A surface that sets exposed hydrocarbon beside hydroxyl groups and charged side chains poses a mixed chemical problem, since a binder must cover the nonpolar part while compensating the polar groups it removes from water. The target, a winged helix-turn-helix DNA-binding family protein from Burkholderiaceae, presented such a site, with leucines and aromatic rings lying among serines and arginines.

The target sequence was: MQTVHAEGMHRADIKALIYKKGQTMSGIARTFGISESSVRNALIRPVLSGELAISEFVEVPPHKLWPERWTVDGRRIRPRYRHKYIGAETGPVR

The starting design, a minibinder of 75 residues, was: SKEEEAREEAFERMIEKVDDLFNALSGSSLSAEQLIAILNAERAKVRAQFGGHPDELKEGIEQLTVIGAILLRRQ

All structures and binding outcomes described here were computed, and none was measured. Each step made a substitution in the binder and compared the variant with the current lead, initially the starting design.

The first step, E62K, reversed a charge on helix 3. The glutamate had rested against target I34 and S35, forming hydrogen bonds with the S35 backbone and the hydroxyls of S35 and S38. For this variant, the predicted strength of binding shrank. No reliable binding geometry emerged, but a lysine, which cannot accept hydrogen bonds through its charged amine, was plausibly a poor partner for this cluster of donors.

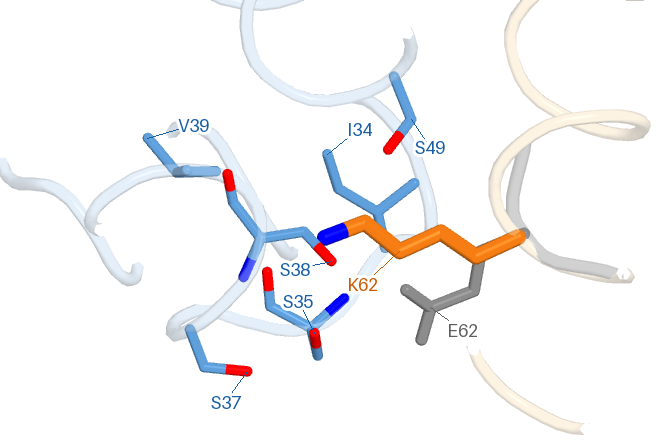
E62K is overlaid on the earlier design's pose near target I34, S35 and S38, with the old side chain gray, the new one orange and target residues blue. In every panel, a dashed line is a polar contact in that particular model; a bond that most other predictions lack is treated as absent in the text.

Farther along helix 3, R73N replaced an arginine that formed a salt bridge with target E56. The substitution left modelled binding about unchanged. The asparagine made no lasting contact with the target, suggesting that the bridge had contributed little, as is common for ion pairs exposed to water.

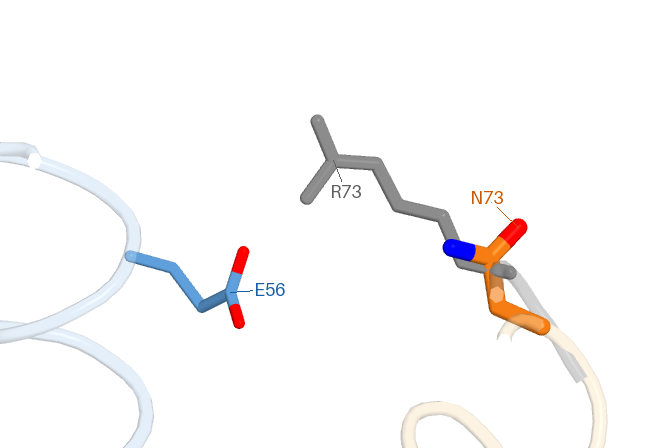
R73N is shown beside target E56.

E62Y put an aromatic ring in place of the carboxylate bonded to target S35 and S38. With tyrosine present, the binder's hold was expected to loosen. The variant could not be placed with confidence, so the cause remained uncertain, although the ring may have been too bulky for this polar niche.

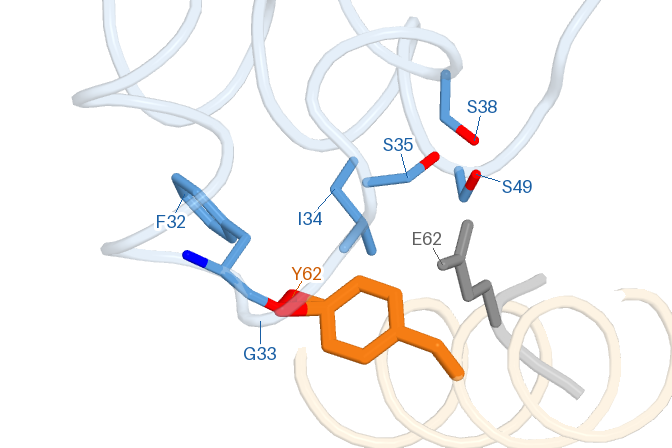
E62Y is shown with target F32, I34, S35 and S38.

E62R exchanged the same serine-bound glutamate for arginine. Set against the current lead, the variant was predicted to bind worse, and its position on the target was unresolved. As with lysine, a long, positive hydrogen-bond donor probably could not stand in for an acceptor.

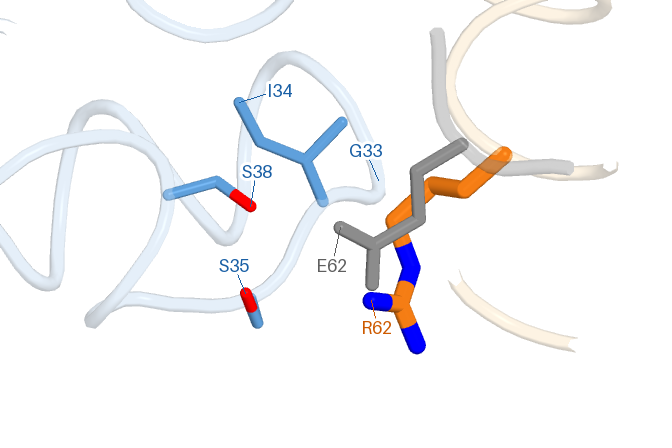
E62R is shown near target G33, I34, S35 and S38.

E62T introduced a short, neutral side chain where glutamate had reached target I34, S35 and S38. In the predictions, it appeared to impair binding. Again there was no dependable pose to interpret. Neither positive charge nor large size applied here, but threonine branches close to the backbone, which may have disfavored the helix or the local fit.

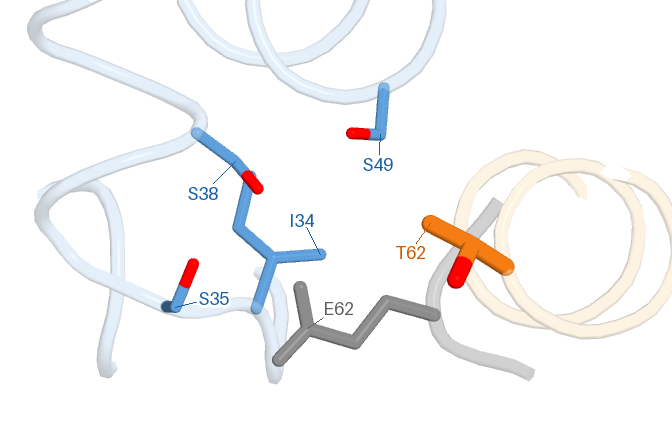
E62T is shown with target I34, S35, S38 and S49.

R73H placed an imidazole ring at the position that paired with target E56. Its computed effect was to keep affinity roughly where it was. Histidine, like asparagine, found no steady partner, supporting the inference that this salt bridge was dispensable.

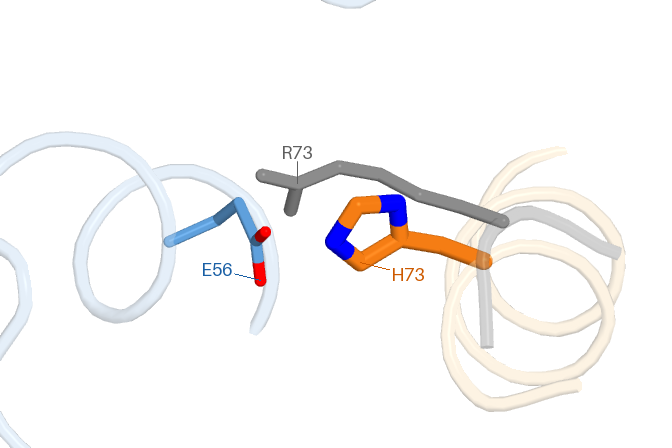
R73H is shown opposite target E56.

E62N substituted a shorter, neutral amide for the glutamate bonded to target S35 and S38. For this variant, the predicted strength of binding persisted. The asparagine touched target I34 but lost the serine bonds, while binder E59 gained a hydrogen bond to target S38. That neighbor may have compensated, and a negative charge at position 62 seemed not to be essential. The starting design remained the current lead.

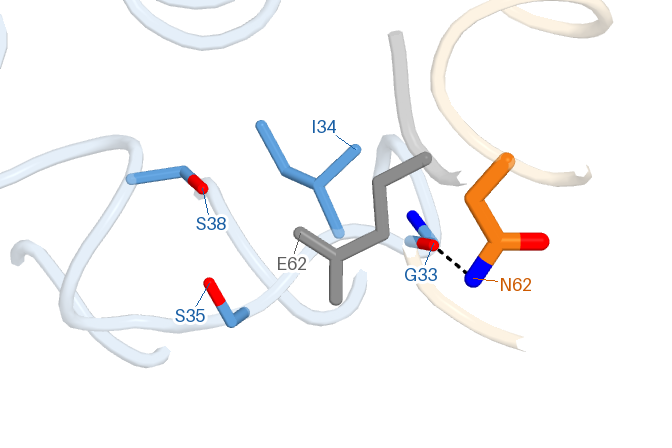
E62N is shown near target I34, S35 and S38.

V66A trimmed a helix 3 valine that lay against target I34, S49 and L52. It greatly strengthened predicted binding, and the variant became the current lead. The alanine touched only target S49, so added contact could not explain the gain. The valine may have crowded the interface, and alanine's greater preference for helices may also have helped.

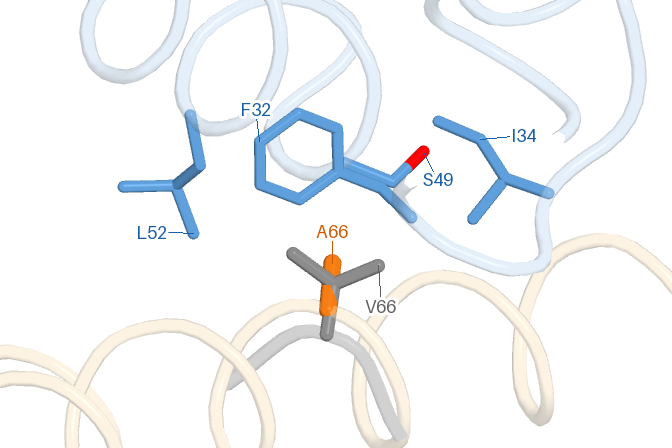
V66A is shown among target F32, I34, S49 and L52.

On helix 1, D20V replaced an aspartate that formed a salt bridge with target R78. With valine present, the binder's hold was expected to loosen, and the substitution was set aside. The valine still leaned on target R78, and binder F22 gained contact with target L48, but this packing apparently did not repay the lost charge pairing.

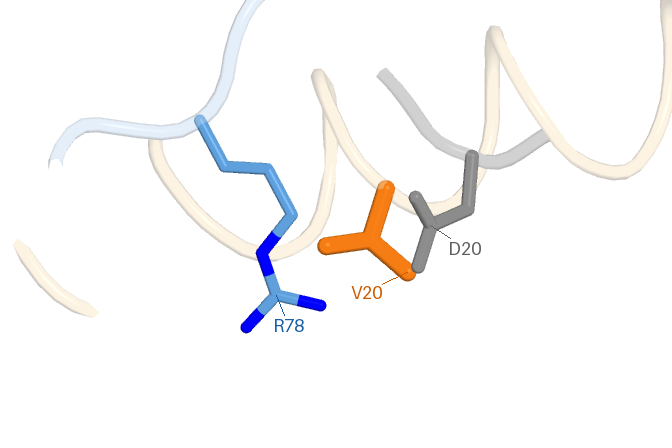
D20V is shown beside target R78.

D19A altered the adjacent aspartate, which both lay against target R76 and formed a salt bridge with it. Relative to the current lead, predicted binding was better, and D19A was carried forward with V66A. The alanine kept contact with target R76 without the bridge. Binder I15 reached target P79 and binder K58 formed hydrogen bonds with target S35 and S37, although binder E16 lost a salt bridge to target R78. A small, helix-favoring residue may have allowed a better overall seating.

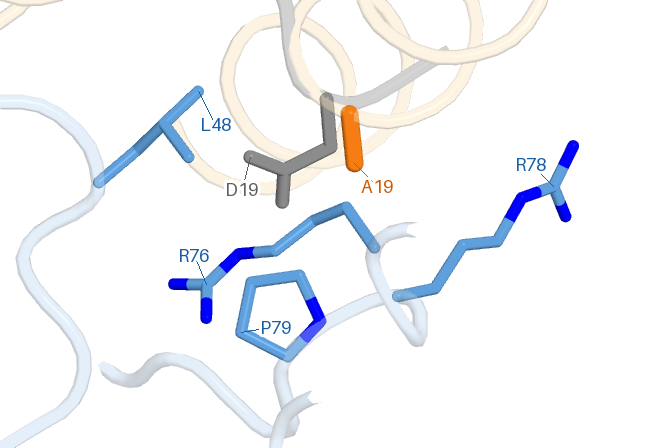
D19A is shown with target L48, R76, R78 and P79.

Q63A shortened a helix 3 glutamine that rested on target L48. Its effect was to raise computed affinity by a large margin, and it joined V66A+D19A in the current lead. The alanine met both L48 and S49 of the target, and the binder shifted. Binder E9 gained a salt bridge to target R78, while binder E12 and F11 settled against target R78 and R82, respectively. In exchange, binder I15 left target P79, and target R78 lost its packing with binder E16 and its bridge to binder D20. Removing bulk probably let the helices adopt a more complementary position.

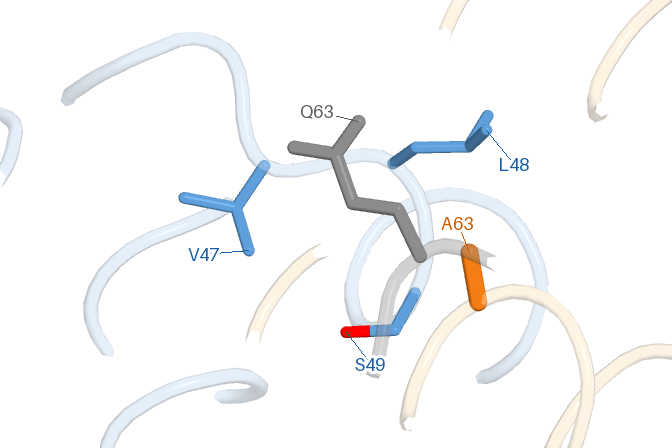
Q63A is shown against target V47, L48 and S49.

A69S added a hydroxyl to a helix 3 alanine that touched target F32. It appeared to have no appreciable effect on modelled binding. The serine kept that contact and formed a hydrogen bond with the F32 backbone, while binder E59 parted from target I86. The new bond may only have repaid the cost of dehydrating the hydroxyl.

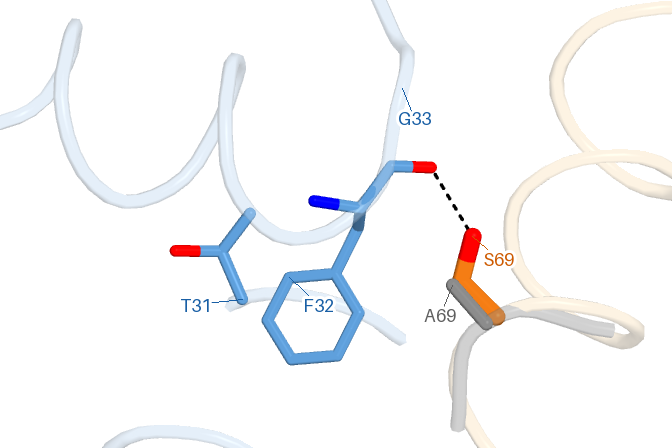
A69S is shown near target T31, F32 and G33.

Early in helix 1, E8N replaced a glutamate lying against target H83. For this variant, the predicted strength of binding held steady. Asparagine preserved the contact, which seemingly required neither the charge nor the length of glutamate.

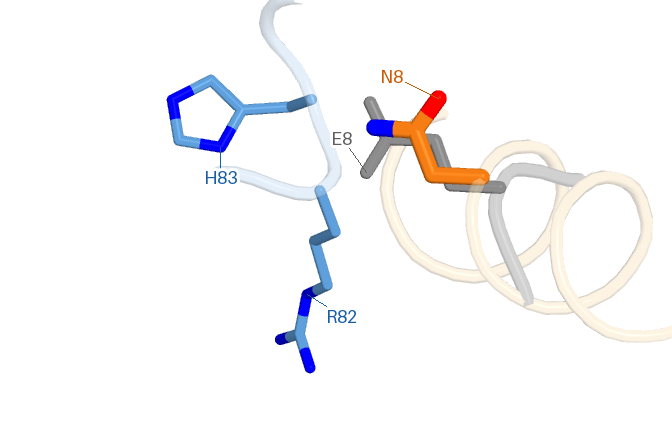
E8N is shown with target R82 and H83.

A19W placed an indole on helix 1 where alanine now touched target L48, W70 and R76. It left predicted binding much the same, and alanine was retained. The tryptophan contacted target L48, L52 and W70, while binder E12 and I15 engaged target R76. Losses elsewhere, including the hydrogen bond from binder N23 to the backbone of target G74, may have offset these gains. The earlier benefit at position 19 thus perhaps owed more to removing aspartate beside a nonpolar patch than to small size.

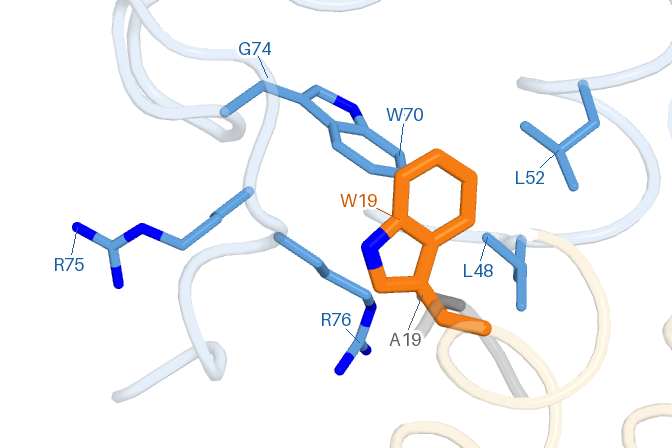
A19W is shown among target L48, L52, W70 and R76.

F11Y added a hydroxyl to the helix 1 ring that rested on target R82 and I86. With tyrosine present, the binder's hold was expected to stay about as firm. The new ring had no consistent target contact, and binder E12 lost its salt bridge to target R82, suggesting that these interactions bore little of the load.

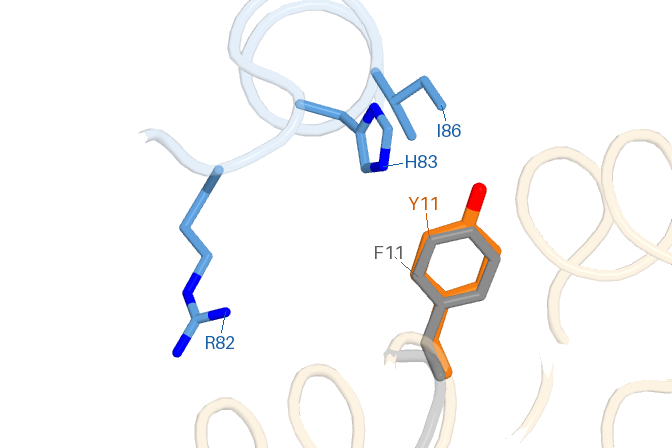
F11Y is shown near target R82, H83 and I86.

E59L replaced a helix 3 glutamate that bridged to target R45 and R82 and touched target I86. Against the current lead, the variant was computed to be roughly equivalent. Leucine merely grazed target S38 and V47, and other losses included the contacts of binder F11 and E12 with target R82. The contacts did not explain why so much could be given up.

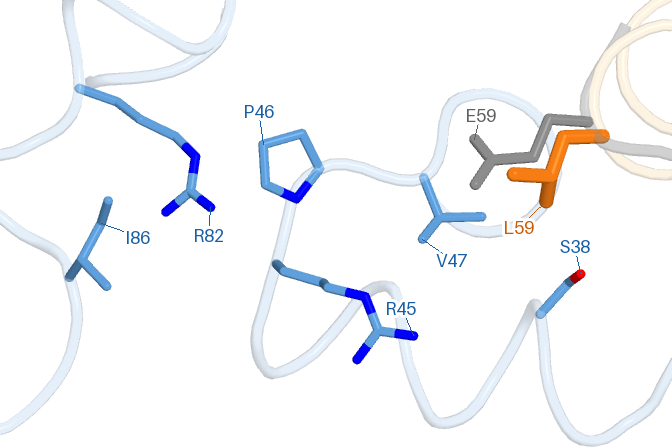
E59L is shown with target S38, R45, V47, R82 and I86.

E62S shortened the glutamate that, in the current lead, lay against target I34 and formed hydrogen bonds with target S35, S38 and S49. It appeared to make little difference to predicted binding. Serine only brushed target I34 and S49, and some helix 1 contacts lapsed, but binder E59 bonded to the backbone of target L48. Compensation by that neighbor was again possible, as was greater tolerance in a design carrying the three new alanines.

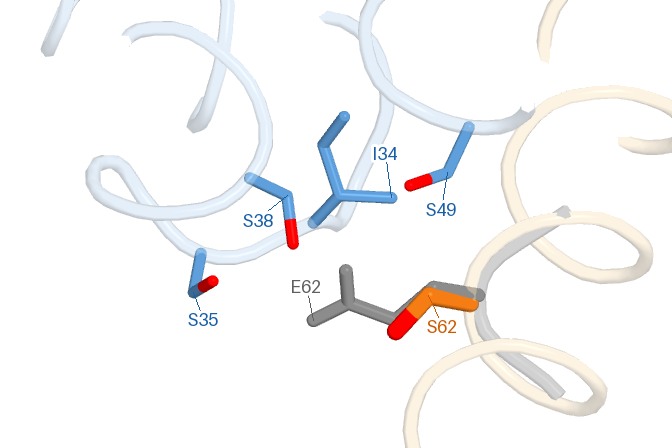
E62S is shown beside target I34, S35, S38 and S49.

E62Q converted the carboxylate held by those same three target serines into an amide of similar reach. Its computed effect was to keep affinity about level. Glutamine retained the contact with target I34 and the bonds to S35 and S38, while binder E59 bonded to target S49 and the L48 backbone. Helix 1 lost some contacts with target R78 and R82. A neutral acceptor seemed sufficient, and the current lead stood.

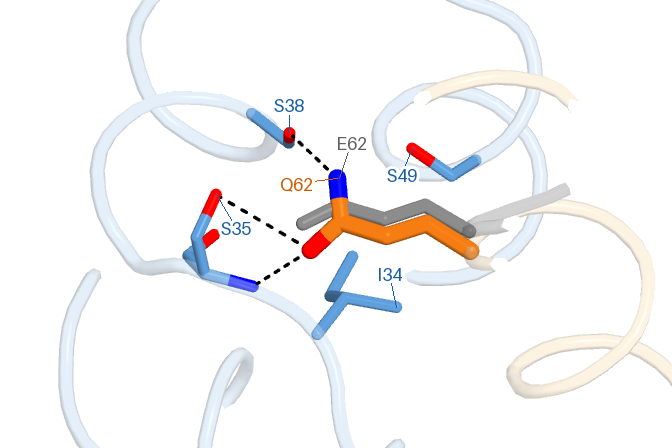
E62Q is shown among target I34, S35, S38 and S49.

The best design overall was D19A+Q63A+V66A, predicted to bind far better than the start, with a confidently modelled interface.

Its sequence was: SKEEEAREEAFERMIEKVADLFNALSGSSLSAEQLIAILNAERAKVRAQFGGHPDELKEGIEALTAIGAILLRRQ

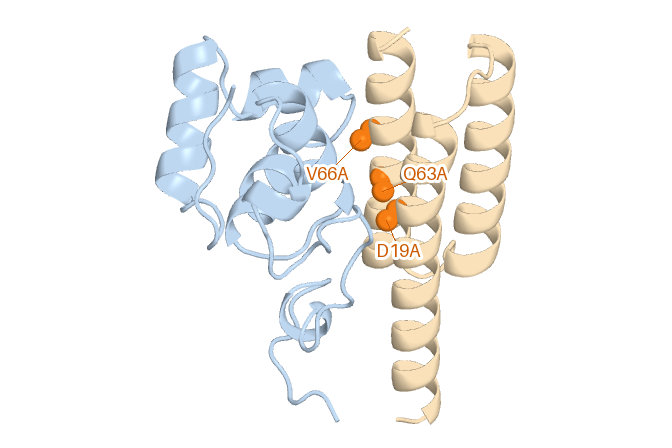
The whole final complex is shown with the target pale blue, the binder pale orange and the side chains of D19A+Q63A+V66A as orange spheres.

Above all, the predictions favored small side chains where helix 3 crossed target L48 and S49, with alanine far preferable to glutamine at binder position 63 and to valine at 66. At binder position 19, facing target L48 and W70, they favored alanine over aspartate and also accommodated tryptophan. Binder I15, V18, F22, I67 and I70 completed the modelled nonpolar cover over target L48, L52 and F32, although these positions were not varied.

Beside target S35 and S38, the predictions favored an unbranched or amide-bearing polar residue without positive charge at binder position 62. Glutamate was matched by asparagine in the starting design and by serine or glutamine in the best one, whereas lysine, arginine, tyrosine and threonine, tried only in the starting design, were the residues to avoid. Valine was likewise disfavored at binder position 20 while the aspartate there paired with target R78. Binder positions 8, 11, 59, 69 and 73 tolerated the substitutions tried, so predicted binding seemed to depend more on an uncrowded, nonpolar central fit than on keeping every surrounding salt bridge.